The binder covered a patch of bacterial dihydrofolate reductase made up of one helix, the neighboring loops and the end of a strand. Leucines and prolines formed the nonpolar part of this surface, with lysines and arginines around them. None of the binders described here was made or assayed, so all structures and effects on binding are predictions.

Target sequence: MSYSIIAAIGKNNELGINNQLIWSLPNDLKFFKEKTTGKTIIMGRKTFESLPRMLPKRKHIVLSSKNTFPEEVECFKSLEELFEKYNDSEEEIFVIGGASVYKSFLEYATKLYLTEIDAECKNADAYFPKFDKNNYEKEFLSENKDNEITYKHILYKRK

Starting binder: MSIIDELLKLIEEEMGKANEKEKKVFREFYEILEKLKEKPSKKLAIKLAFVVMSAEEEGLDEGFPIFDELWNFLKNFDKYRR

Co-folded model of the target and the binder:
Amino acid sequence: MSYSIIAAIGKNNELGINNQLIWSLPNDLKFFKEKTTGKTIIMGRKTFESLPRMLPKRKHIVLSSKNTFPEEVECFKSLEELFEKYNDSEEEIFVIGGASVYKSFLEYATKLYLTEIDAECKNADAYFPKFDKNNYEKEFLSENKDNEITYKHILYKRK
Amino acid sequence: MSIIDELLKLIEEEMGKANEKEKKVFREFYEILEKLKEKPSKKLAIKLAFVVMSAEEEGLDEGFPIFDELWNFLKNFDKYRR
Repeated sequence: MSYSIIAAIGKNNELGINNQLIWSLPNDLKFFKEKTTGKTIIMGRKTFESLPRMLPKRKHIVLSSKNTFPEEVECFKSLEELFEKYNDSEEEIFVIGGASVYKSFLEYATKLYLTEIDAECKNADAYFPKFDKNNYEKEFLSENKDNEITYKHILYKRK
Repeated sequence: MSIIDELLKLIEEEMGKANEKEKKVFREFYEILEKLKEKPSKKLAIKLAFVVMSAEEEGLDEGFPIFDELWNFLKNFDKYRR
């Protein structure tokens, strides 16, 4: 069992406004593609509904009390149900949001792929949970700039 | 001619070389770009990025300059949004 979190966050851990991304970062989307293509992705209902389309070459898991999703989407009502199915898997599974799902998986994730955006948004209404960076080894992966916004791809690996 | 008009023209030119699967994607690019021309929108720009990325994941970008041009446009969308 290997859970990796992937998220893009502002200087103050800003994730979004009204269930939408705050910044348009095409090269961060390419980074997301590189990490998640061919993998299983886990998300909450609102994150699934915010996707412009289902992502090719990925298995979609949605955590929701009601299964109102297409047949190819796997829906679990609880973390316990999800863990029972994937408990012994060596598969790397990516948690892609939103804020409450990130919070639920933070203690189980061994890797955090964080895009750290050099920008702030005072109107954000969703935030990535705070975590103790001392519990992680930090690795710089890359830096990029889109729409005059600089950001870094950082890997936090649980010690 | 606007940057979006240049992109639309390039799509029209490349459509002649495209198979039916590629044409379907190019029509989607075209429709989103037309909406962006009428009213700039970060939401539509993000949608376009997903469509381009999905098409590349399906291998539909081979031999078509429009894909690189769309990424360049999207990386600089805030600059062209006026």

The binder was a helical miniprotein of 82 residues. Its third helix lay across the target from L21 to R58, its fourth met the target's P26, K30 and N147, and its second reached the target's R53. Each mutant carried one replacement in the binder and was compared with the best design so far, initially the starting binder.

K75→E, in the fourth helix, was predicted to be neutral and was not kept. The lysine had rested against the target's P26 and shared a backbone hydrogen bond with N147. Glutamate preserved both, adding a hydrogen bond to the target's N27 and a salt bridge to K30. These links may have been worth little because exposed polar groups are already well satisfied by water.

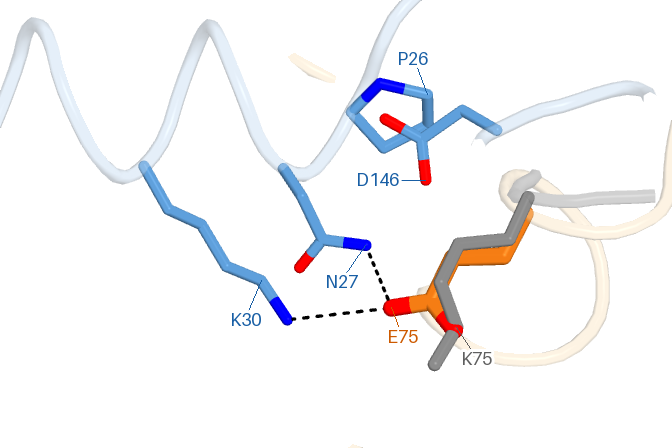
K75→E beside the target's P26, N27, K30 and D146, with the old side chain in gray, the new one in orange and target residues in blue. Dashes in these pictures mark polar contacts in a single prediction; the text goes by what most predictions agree on, which may be fewer bonds.

E28→R, in the second helix, scored below the starting binder. Glutamate had formed a salt bridge with the target's R53, whereas arginine only grazed the target's P52. Trading an attractive charge pair for a positive group near R53 was the likely cost.

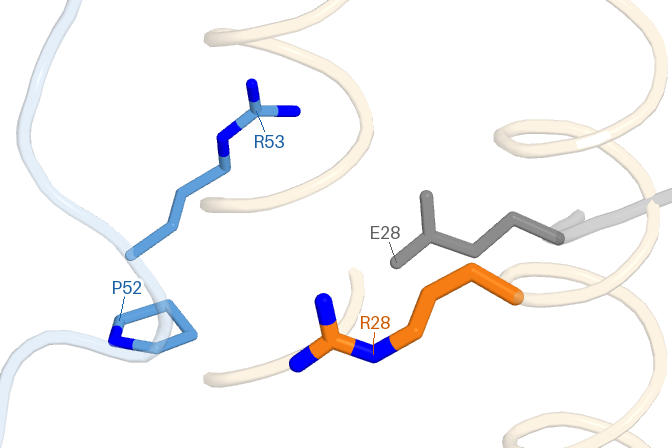
E28→R with the target's P52 and R53.

With L74→I, in the fourth helix, the modelled interface deteriorated. Leucine had leaned on the target's P26 while its backbone hydrogen-bonded to N147. The mutant could not be placed reliably, so its contacts were unknown. Isoleucine branches next to the backbone, which may have suited this helical position less well.

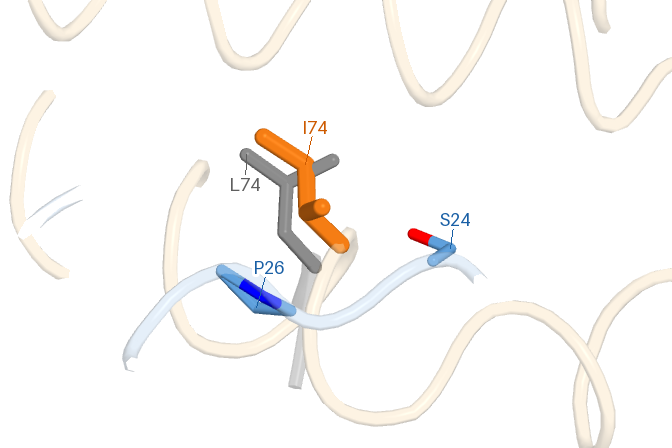
L74→I with the target's S24 and P26.

F50→A, in the middle of the third helix, was computed to be highly unfavorable. The phenylalanine ring had nestled among the target's L29, P52 and L55, and the alanine mutant gave no trustworthy model of the complex. A methyl group presumably left too much of this hydrophobic patch uncovered.

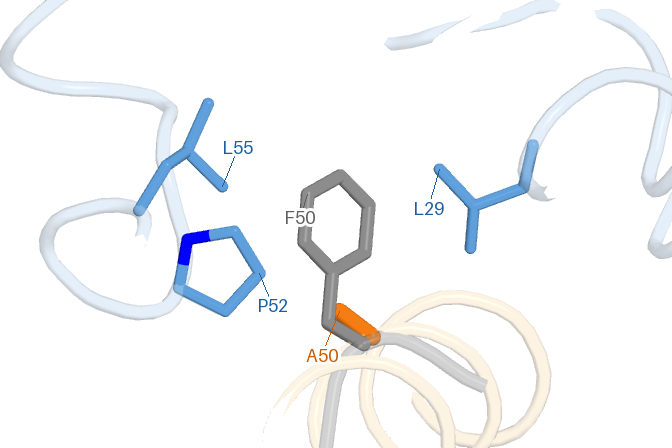
F50→A with the target's L29, P52 and L55.

I46→F, one turn earlier, left predicted binding about the same and was not retained. Isoleucine had touched the target's L21 and S24. Phenylalanine kept L21 and exchanged S24 for L29 and P52, while the binder's F50 picked up the target's R53. The position apparently accepted either hydrophobic shape.

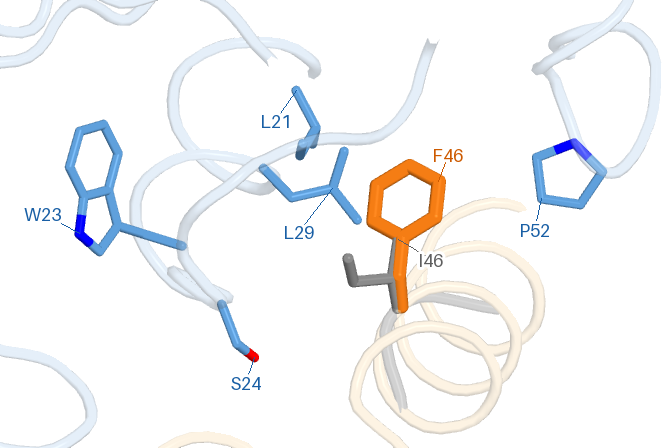
I46→F with the target's L21, W23, S24, L29 and P52.

Predicted binding was much weaker with E57→R, also in the third helix. The glutamate had lain against the target's K33, hydrogen-bonded to T37 and formed a salt bridge with R58, while its backbone bonded to the target's K57. No dependable binding geometry emerged for arginine, whose long, positive side chain was probably a poor match for these basic neighbors.

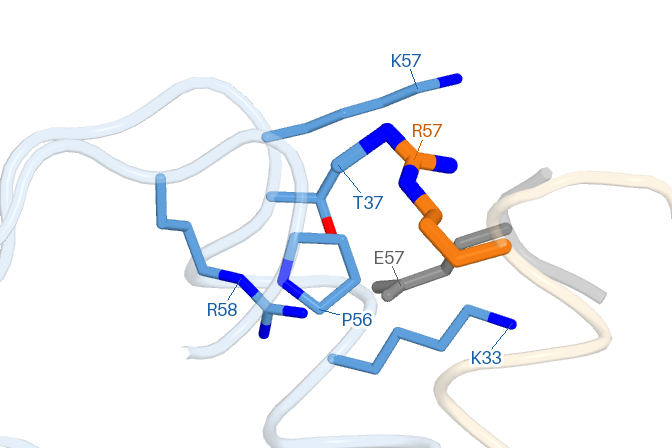
E57→R with the target's K33, T37, P56, K57 and R58.

F50→H was predicted to be deleterious. Histidine still met the target's L29 and P52 but no longer reached L55. Taken with the larger loss for alanine, this suggested that a smaller, more polar ring could only partly stand in for phenylalanine.

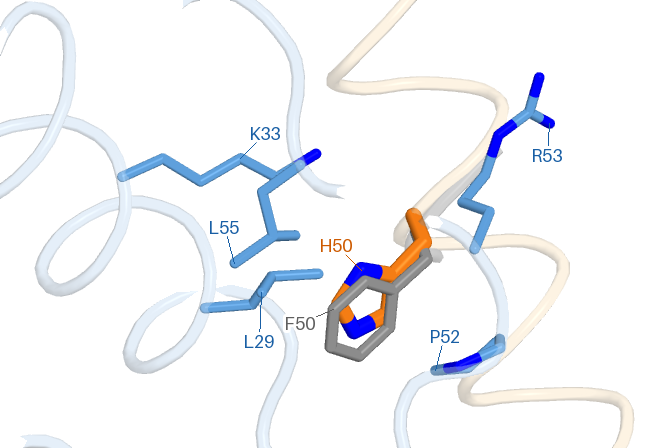
F50→H with the target's L29, K33, P52, R53 and L55.

With K42→I, early in the third helix, the modelled interface improved, and this mutant became the best design so far. Lysine had donated a hydrogen bond to the backbone of the target's I22, whereas isoleucine only brushed I22 and S24. Elsewhere, the binder's F50 gained contact with the target's L51, and the binder's L74 lost contact with P26. The light local contacts did not explain the gain, although a compact side chain may have let the helix settle differently.

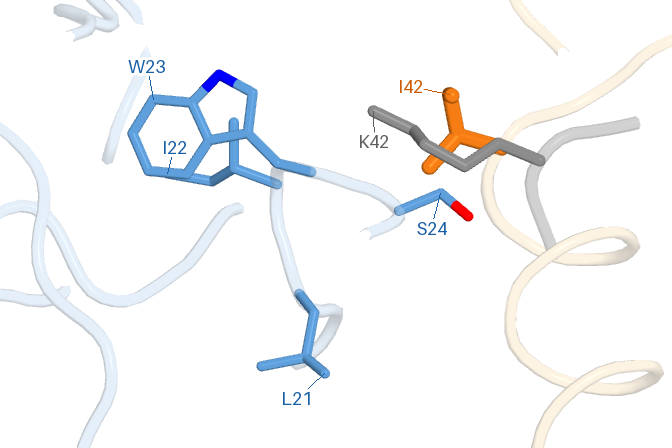
K42→I with the target's L21, I22, W23 and S24.

K75→L scored above the K42→I design and was carried forward with that replacement. In that design, the lysine had touched the target's P26, shared a backbone hydrogen bond with N147 and sat close to the like charge of K30. Leucine retained only the P26 contact. Relief of repulsion may have helped, but glutamate had also removed the positive charge, without benefit in the starting binder. A nonpolar partner for the proline ring was therefore the more plausible advantage.

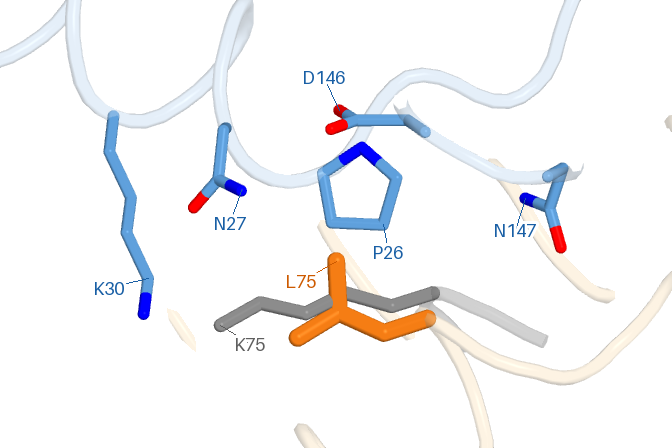
K75→L with the target's P26, N27, K30, D146 and N147.

E57→G was computed to be unfavorable. Glycine kept the backbone hydrogen bond to the target's K57 but gave up the packing against K33 and P56, the hydrogen bond to T37 and the salt bridge to R58. The backbone bond alone seemed insufficient, and glycine also tends to destabilize helices.

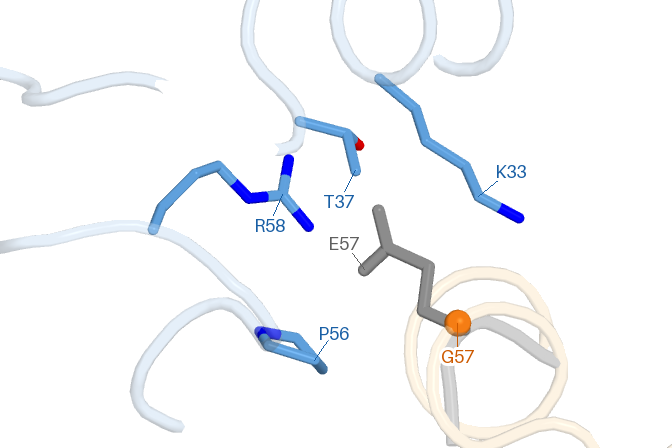
E57→G with the target's K33, T37, P56 and R58.

I42→F scored far below the best design so far. Both isoleucine and phenylalanine rested against the target's S24, so the contacts offered no explanation. The rigid ring may have been too bulky beside this loop. In any case, hydrophobicity alone did not account for the preference at position 42.

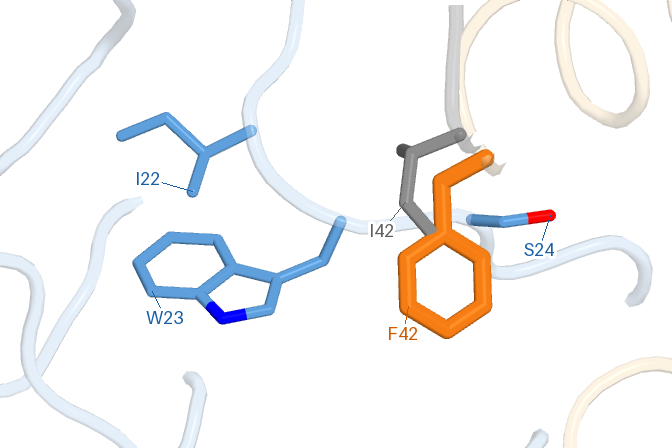
I42→F with the target's I22, W23 and S24.

The modelled interface deteriorated sharply with E57→Y. Tyrosine lay against the target's K33, T37 and K57, but glutamate's hydrogen bonds, salt bridge and P56 contact were gone. The binder's M53 gained the target's K30, while the binder's I46, F50 and E58 lost the target's S24, L51 and P56, respectively. All the replacements at position 57 removed the negative charge, and the bulky ones did more harm than glycine, suggesting that both charge and fit mattered.

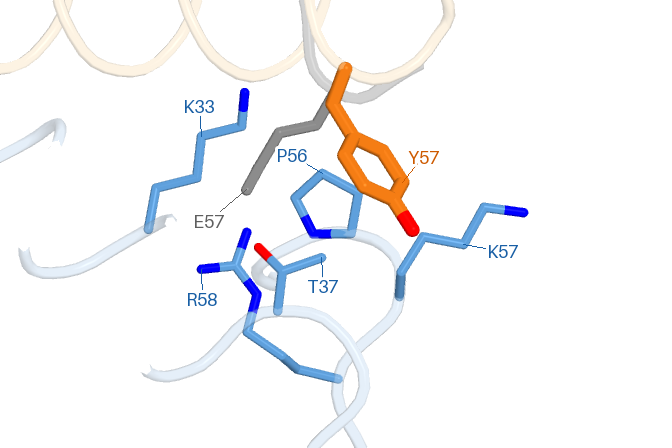
E57→Y with the target's K33, T37, P56, K57 and R58.

S54→I, in the third helix, was predicted to be beneficial and joined K42→I + K75→L in the best design so far. Serine had touched the target's R53 and P56, and isoleucine reached L55 as well. The binder's F50 shifted from the target's L51 and R53 toward L29, the binder's V51 gained P52, and the binder's K47 lost it. A larger, nonpolar side chain probably filled the space against this loop more completely.

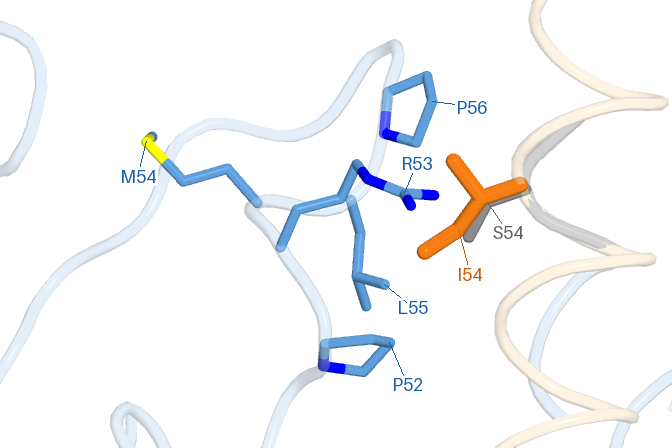
S54→I with the target's P52, R53, M54, L55 and P56.

Predicted binding was weaker with I54→L. Leucine maintained contact with the target's R53 and L55 but lost P56. Because the two side chains are isomers, the difference pointed to shape, with isoleucine's branching apparently better matched to the loop.

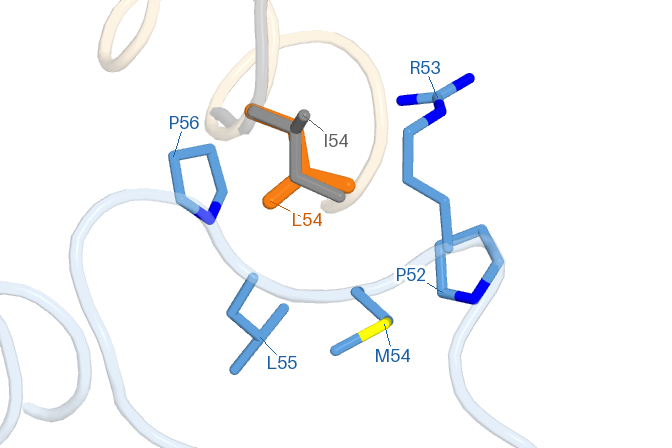
I54→L with the target's P52, R53, M54, L55 and P56.

V51→D, a turn earlier in the same helix, was predicted to be deleterious. Valine had sat against the target's P52, whereas aspartate made only glancing contact with P52 and R53. The binder's E58 gained a salt bridge to the target's R53, but the binder's F50 lost L55. The new charge pair seemingly could not repay the lost nonpolar packing.

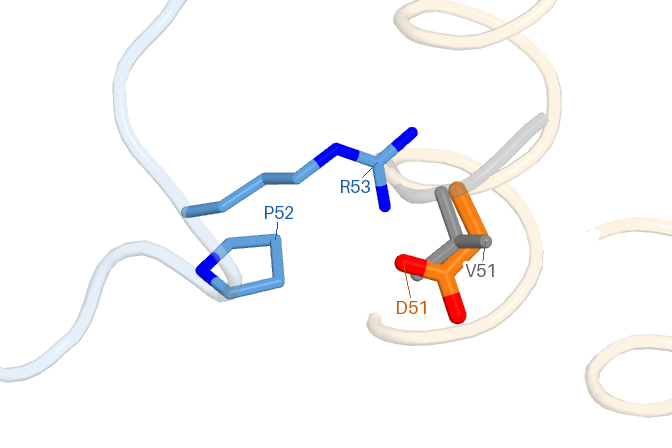
V51→D with the target's P52 and R53.

The best design overall was K42→I + S54→I + K75→L. It scored far above the starting binder, and its interface was modelled with confidence.

Final binder: MSIIDELLKLIEEEMGKANEKEKKVFREFYEILEKLKEKPSIKLAIKLAFVVMIAEEEGLDEGFPIFDELWNFLLNFDKYRR

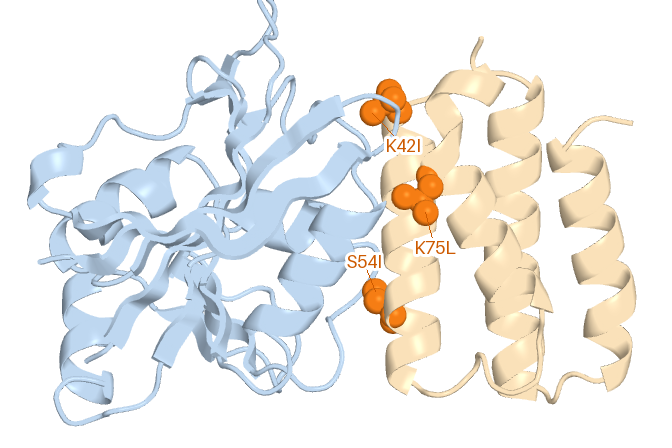
The final complex, with the target in pale blue, the binder in pale orange and side chains that differ from the start as orange spheres.

The predictions favored an interface built around the binder's third helix. Its hydrophobic center needed a large nonpolar ring at position 50, against the target's L29, P52 and L55, supported by valine at 51 against P52 and isoleucine at 54 along R53, L55 and P56. Isoleucine was also preferred at binder position 42, beside the target's S24, while position 46 tolerated isoleucine or phenylalanine. In the fourth helix, the models favored leucine at both 74 and 75, the former bonded through its backbone to the target's N147 and the latter resting on P26 and D146. Around this center they favored glutamate at binder positions 28 and 57, paired with the target's R53 and R58.

The predictions argued against positive charge at binder positions 28 and 57, glycine or tyrosine at 57, a small or polar residue at 50, aspartate at 51 and phenylalanine at 42. They also disfavored exchanging leucine and isoleucine at 54 or 74, where shape appeared to matter as much as hydrophobicity.